Editing a minibinder against a bacterial DUF2493 domain protein

The starting design is a helical minibinder of 94 residues that lies across a mostly helical face of its target, a bacterial DUF2493 domain protein. All structures and outcomes described here are computed, and none has been checked by experiment.

Target sequence: MIRCIVAGGRDFDDWPLMKRKLDAIFANQEMVEIVSGGAAGADSLGERYAEERSWPIRRFPADWQNLGQRAGPLRNAQMAAYATHLVAFPGGKGTADMLRQARERGLTIRQIRRSSSTT

Starting binder sequence: SLEELIKLSKKYADFFAKKAKLGADDFQKMIIFLKEELNASNEGLIFYYLKHEKGMLELIEFFKKEGMTETAEEQKNQLEKDKKFFIKFLKENN

Modelled complex:
């Protein structure tokens, strides 16, 4: 079964884009486990996508209280070790770190852009 | 004093983690917060930096052991930026 990270910025709010892209990417899948960092924005919308389809959700919240500034990278390490796929929506440094870790662990990666300026 | 530095470090981590729960965990913002809101001494700021450095070095080593060399290098680059910022911050506030 696909275990897919849905990542992106905390300010990402484009639900129509997320739904359209995930519908296309998962068109042949009866069920996908959505892996979430538990943050606002893209993480929350990814969870909404799973909830609307009754798909399982696995959360990896960052332990800011105990790990401070190391919490994000360590949470991303947990997700990259667990998941099989990453779909990354536009975001900042945290999304860039998630992409880097997924690439280094050999996950199947789809990076989504806000505009369709390619071809 | 050492006791003051330990108390300040704990208060800072706890307070900022609560305020920045949604991802605002930038070392540089933490240093500014400690100075401006908690009126931390240079000794307190230095102690906080040293703890940050130790944690980042441990994180870098973790990623190296996992074979995550690009991720380790990015954390190393961030630590170097934090060090440069901290040195400049101390000079400008003394």
């Amino acid at each position: 079964m696909i275990r897919c990270i849905v990542a992106g910025g905390r300010d990402f709010d484009d639900w129509p884009l997320m739904k359209r892209k995930l519908d296309a990417i998962f068109a042949n899948q009866e069920m996908v486990e959505i892996v979430s960092g538990g943050a606002a924005g893209a993480d929350s919308l990814g969870e909404r996508y799973a909830e609307e389809r009754s798909w399982p959700i696995r959360r990896f919240p960052a332990d800011w209280q105990n790990l401070g500034q190391r919490a994000g990278p360590l949470r991303n390490a947990q997700m990259a070790a667990y998941a099989t796929h990453l779909v990354a929506f536009p975001g900042g440094k945290g999304t860039a770190d998630m992409l880097r870790q997924a690439r280094e662990r050999g996950l199947t990666i789809r990076q989504i852009r806000r505009s369709s300026s390619t071809t | 004093s050492l006791e003051e530095l330990i108390k300040l470090s704990k208060k800072y981590a706890d307070f900022f983690a609560k305020k920045a729960k949604l991802g605002a965990d930038d070392f540089q913002k933490m240093i500014i917060f400690l100075k401006e809101e908690l009126n931390a001494s240079n000794e307190g700021l230095i102690f906080y930096y040293l703890k940050h450095e130790k944690g980042m070095l441990e994180l870098i080593e973790f990623f190296k052991k996992e074979g995550m060399t690009e991720t380790a290098e990015e954390q190393k680059n961030q630590l170097e930026k934090d060090k440069k910022f901290f040195i400049k911050f101390l000079k400008e506030n003394n």

At one end of the interface, binder A17 and D25 rest against target W64, while binder D14 and Y48 hydrogen-bond to target Q65 and Q69, respectively. In the middle, L59, F62 and F63 of the binder's third helix cover target P73, L74 and A77, flanked by salt bridges from binder E58 to target R70 and binder E66 to target R105. At the other end, the binder's fourth helix meets target R100, Q101 and E104. Each mutant is made from the running best, initially this design, and compared with it.

The first mutant, A17Q with F63M, ranks far worse. Binder A17 sat against target W64 and Q65, and binder F63 against target P73, A77 and Q101. The mutant cannot be placed reliably, so its contacts are unknown. Glutamine may crowd the first site, or methionine may fill the second less well than a ring.

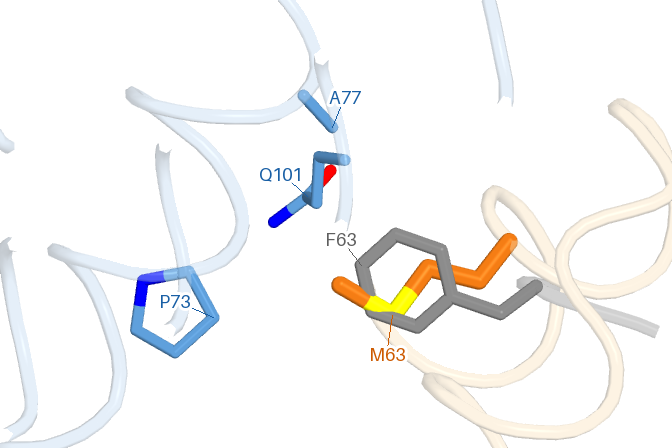
F63M beside target P73, A77 and Q101, with the old side chain gray, the new one orange and target residues blue. In every panel, a dashed line is a polar contact in that particular model; only those that persist from model to model count as bonds in the text.

With E66R and E70R, predicted affinity is far lower, and no dependable pose emerges. The binder's glutamates formed salt bridges with target R105 and R103, respectively. Arginines would plausibly turn those attractions into repulsions.

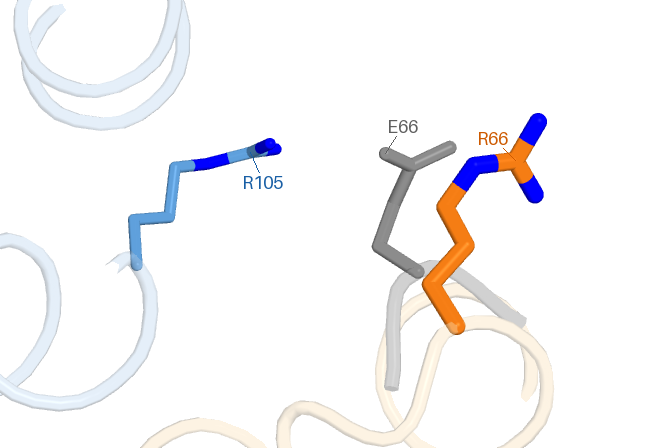
E66R near target R105, with the mutant laid onto the earlier pose.

M68R alone is predicted to be very harmful. Binder M68, in the loop before the fourth helix, lay against target Q101, E104 and R105. The new arrangement is uncertain, but a charged tip probably suits this spot poorly, since methionine can nestle against the nonpolar stems of those side chains.

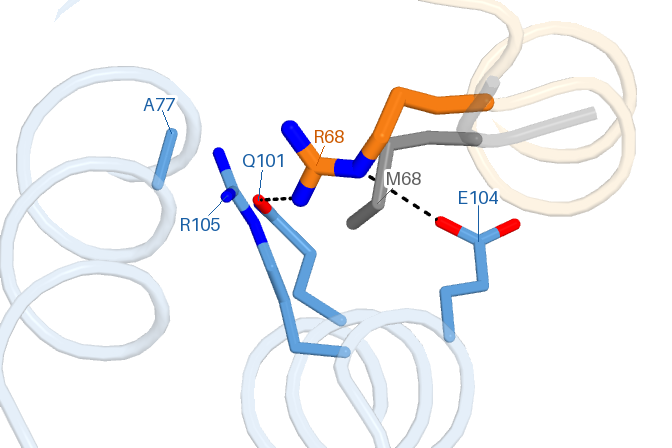
M68R among target A77, Q101, E104 and R105.

Computed binding goes down sharply for D25K with M68I, again without a trustworthy pose. Lysine reverses the charge of a binder loop residue touching target W64. Isoleucine keeps binder position 68 hydrophobic, but its shorter, branched shape may not reach as methionine does.

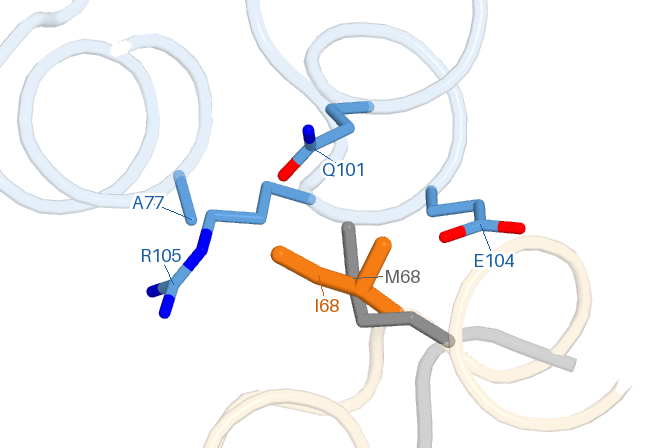
M68I among target A77, Q101, E104 and R105.

The pair M68N and T71R ranks worse. Binder T71 hydrogen-bonded to target E104 and touched target Q101. Arginine may be too large there, and asparagine gives up methionine's nonpolar length, though the placement is too doubtful to tell.

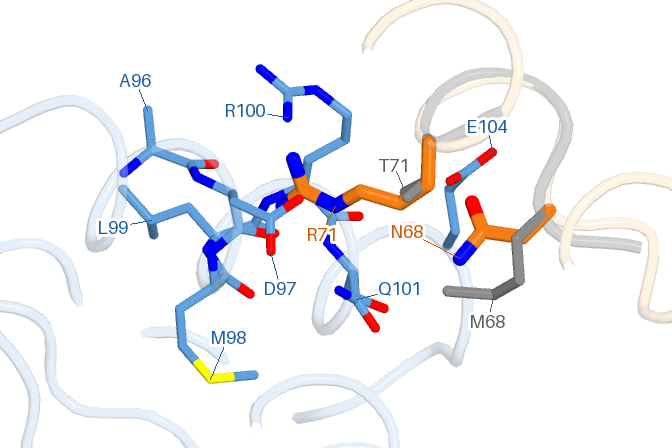
T71R and M68N overlaid on the earlier pose, near target D97, R100, Q101 and E104.

D25F with M30R is predicted to bind much more weakly. Binder D25 touched target W64, while binder M30 only grazed target Q69. With no convincing pose for the mutant, the contacts offer no explanation.

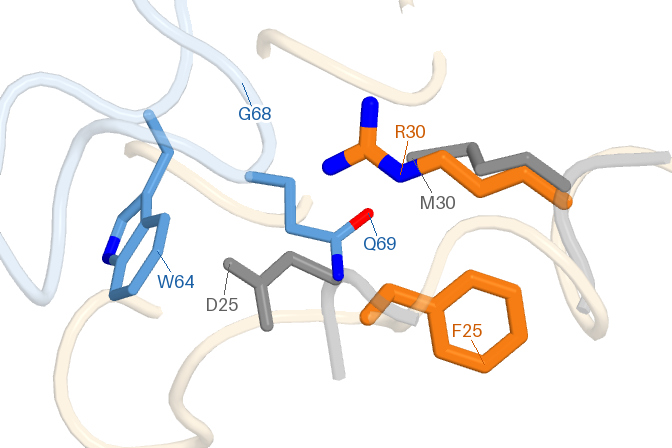
D25F and M30R near target W64, G68 and Q69.

For D26L with G55D, predicted affinity is much lower and the placement unresolved. Binder D26 and G55 merely brushed target Q69 and R70, respectively. Aspartate might seem a good partner for that arginine, but a glycine site may have no room for it.

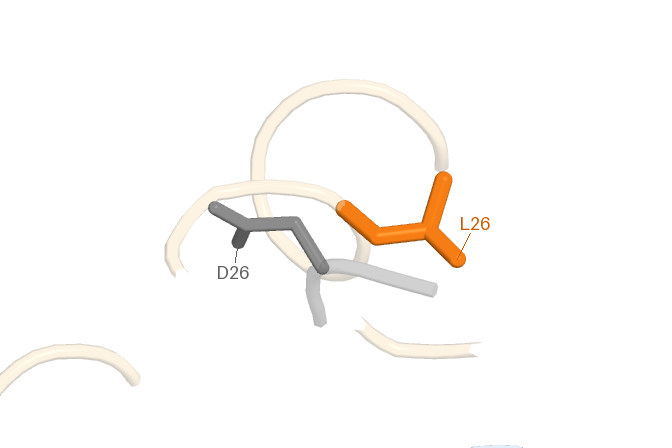
D26L laid onto the earlier pose, with no target residue close enough to draw.

Combining L22E and M68S is predicted to be strongly harmful, and leaves the pose in doubt. Binder L22 had only glancing contact with target R10. Serine removes most of the binder side chain that lay against target Q101, E104 and R105, a plausible cost.

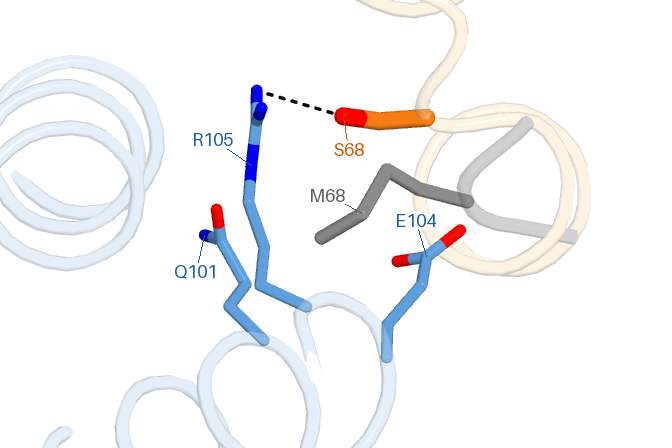
M68S beside target Q101, E104 and R105.

F63L with E74D ranks far worse. Both shrink binder side chains, one covering target P73, A77 and Q101, the other leaning on target R100. Lost packing is a reasonable guess, although no reliable pose supports it.

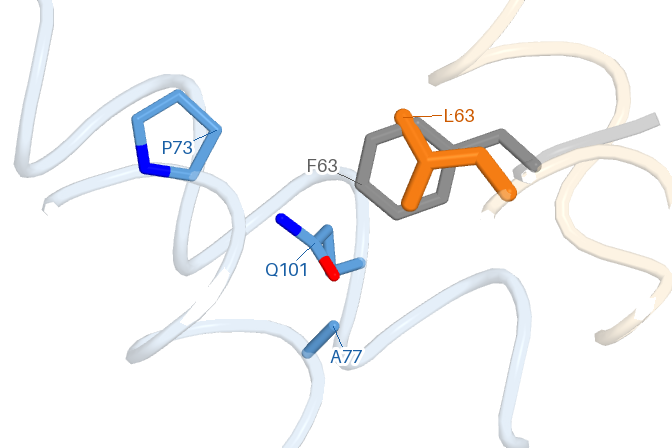
F63L beside target P73, A77 and Q101.

Under M30Y and L59F, computed binding goes down steeply, with no settled placement. Binder M30 was peripheral, but binder L59 fitted among target R70, P73 and L74, where a rigid ring may be too bulky.

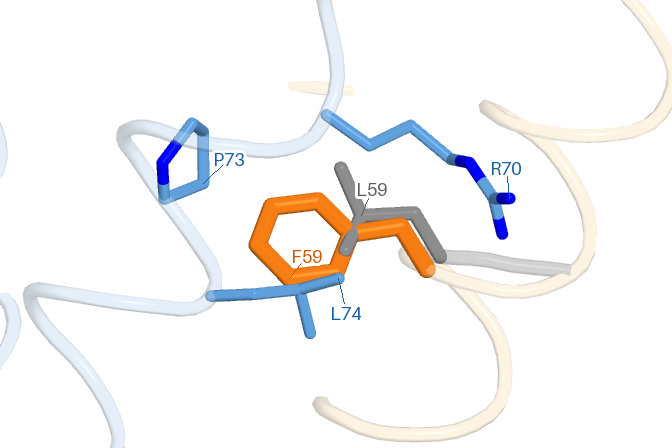
L59F superimposed on the earlier pose, with target R70, P73 and L74.

K21V with M68T is predicted to bind far more weakly, and its position is unclear too. Binder K21 has no lasting target contact in the starting design. Suspicion therefore leans toward the short threonine replacing binder M68, although the edits are not separated.

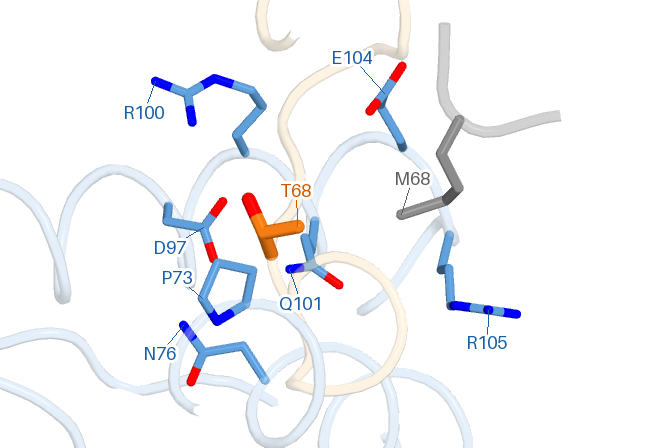
M68T laid onto the earlier pose, near target residues including Q101, E104 and R105.

With E74F and Q75Y, predicted affinity is higher. Binder F74 rests on target R100, as the glutamate did. Binder Q75 scarcely reached target P73 and D97, whereas Y75 packs against the proline and hydrogen-bonds to the aspartate. Tyrosine seems suited to both jobs, having a nonpolar ring and a hydroxyl, though the credit belongs to the pair. Binder F62 also gains target A77, while binder A17 and D25 lose target W64 and binder F27 loses its backbone hydrogen bond to target Q69. This mutant becomes the running best.

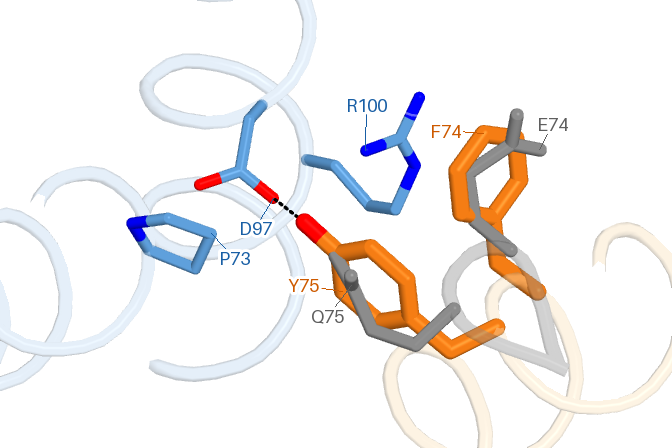
Q75Y and E74F with target P73, D97 and R100.

F62W with M68L ranks much worse. Binder W62 touches target L74 and A77, just as phenylalanine did. Binder L68 keeps target E104 and R105 but loses Q101, which binder T71 now touches. Methionine's reach again appears useful, though the larger tryptophan could also be responsible.

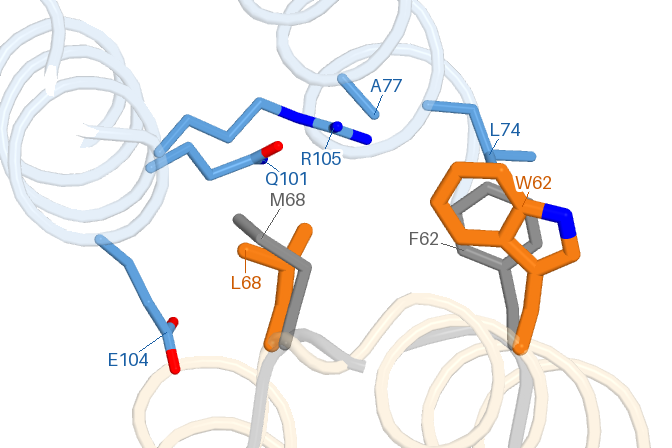
M68L and F62W with target L74, A77, Q101, E104 and R105.

The mutant carrying G23Q and F74Q is predicted to bind more weakly. Binder Q23 only skims target R10, where glycine had no regular partner. Binder Q74 still meets target R100, and binder Y48 regains its hydrogen bond to target Q69. The contacts show no obvious loss, but a flat ring may cover arginine better, or the binder loop may need glycine's flexibility.

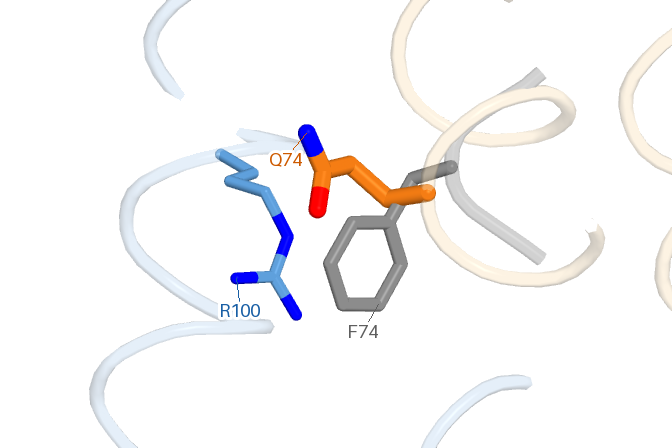
F74Q beside target R100.

Computed binding goes up with F33A and E70Q. Binder position 33 has no persistent target contact before or after. Binder Q70 keeps the packing and backbone hydrogen bond to target E104 without placing a negative charge beside it. Relief of repulsion is a plausible reason, though F33A may act indirectly, and the earlier E70R, paired with E66R, brought no such gain. Both edits join the running best.

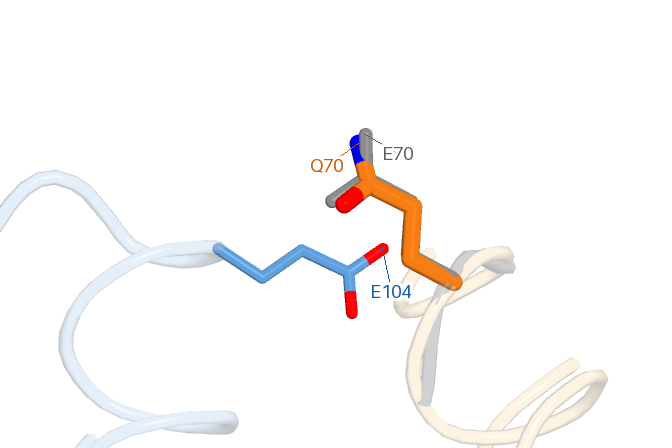
E70Q beside target E104.

On its own, K21E is predicted to be helpful. In the running best, binder K21 now touches target W64 and lies near the like charge of target R10. Glutamate keeps the tryptophan contact and removes that pairing, which probably explains the gain, although it forms no salt bridge. Binder D14 recovers its hydrogen bond to target Q65 and binder F16 settles on target W64 and G68, while binder H52 loses a backbone hydrogen bond to target Q69. The edit is carried forward.

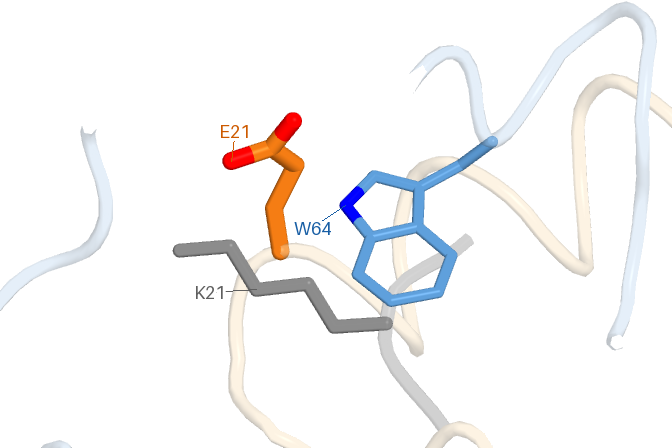
K21E beside target W64, with the old binder laid onto the new pose.

For A17T with A20M, predicted affinity is far lower. Both binder alanines touched target W64, as do their replacements. Binder M20 adds target Q69, but binder T17 loses target Q65. Binder D14 loses its hydrogen bond, and binder F16 and D25 leave the tryptophan, suggesting that larger side chains wedge this end apart.

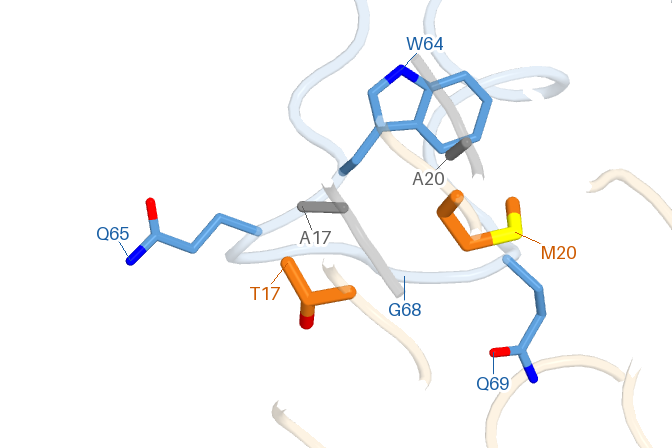
A20M and A17T with target W64, Q65, G68 and Q69.

Y48L alone ranks far worse. Binder Y48 hydrogen-bonded to target Q69, whereas the shorter leucine has no hydroxyl and makes no lasting contact. Losing that bond is the likely cause.

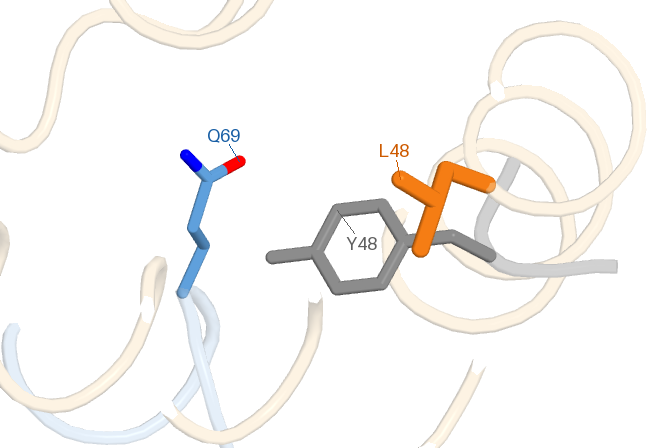
Y48L near target Q69.

The best design overall carries K21E, F33A, E70Q, E74F and Q75Y. It ranks far better than the start, and its interface is predicted with confidence.

Final binder sequence: SLEELIKLSKKYADFFAKKAELGADDFQKMIIALKEELNASNEGLIFYYLKHEKGMLELIEFFKKEGMTQTAEFYKNQLEKDKKFFIKFLKENN

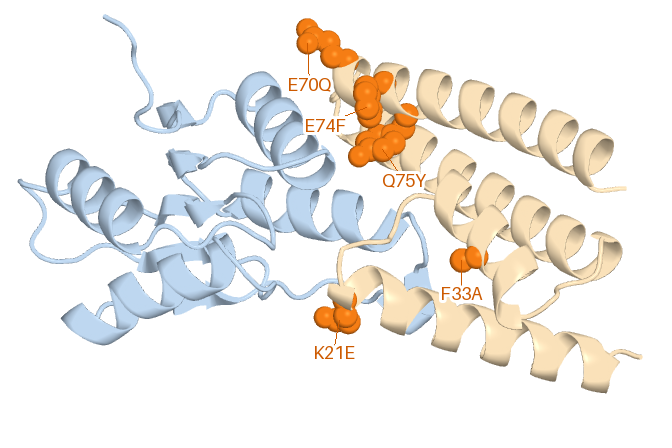
The final complex, with the target pale blue, the binder pale orange and the changed side chains as orange spheres.

Against this target, the predictions favor a hydrophobic center of binder L59, F62 and F63 over target P73, L74 and A77, with binder E58 and E66 facing target R70 and R105. They favor methionine at binder position 68, neutral Q70 and small, polar T71 beside target E104, and aromatic F74 and Y75 against target R100, P73 and D97. Around target W64, they favor small binder residues at 17 and 20 and glutamate at 21, with binder D14 and Y48 hydrogen-bonding to target Q65 and Q69.

The predictions disfavor like charges near target R10, E104 and R105, added bulk beside target W64, and resizing the central hydrophobic side chains. The evidence is clearest for binder positions 21, 48 and 68, each edited alone, while the other preferences are inferred from paired edits or modelled contacts.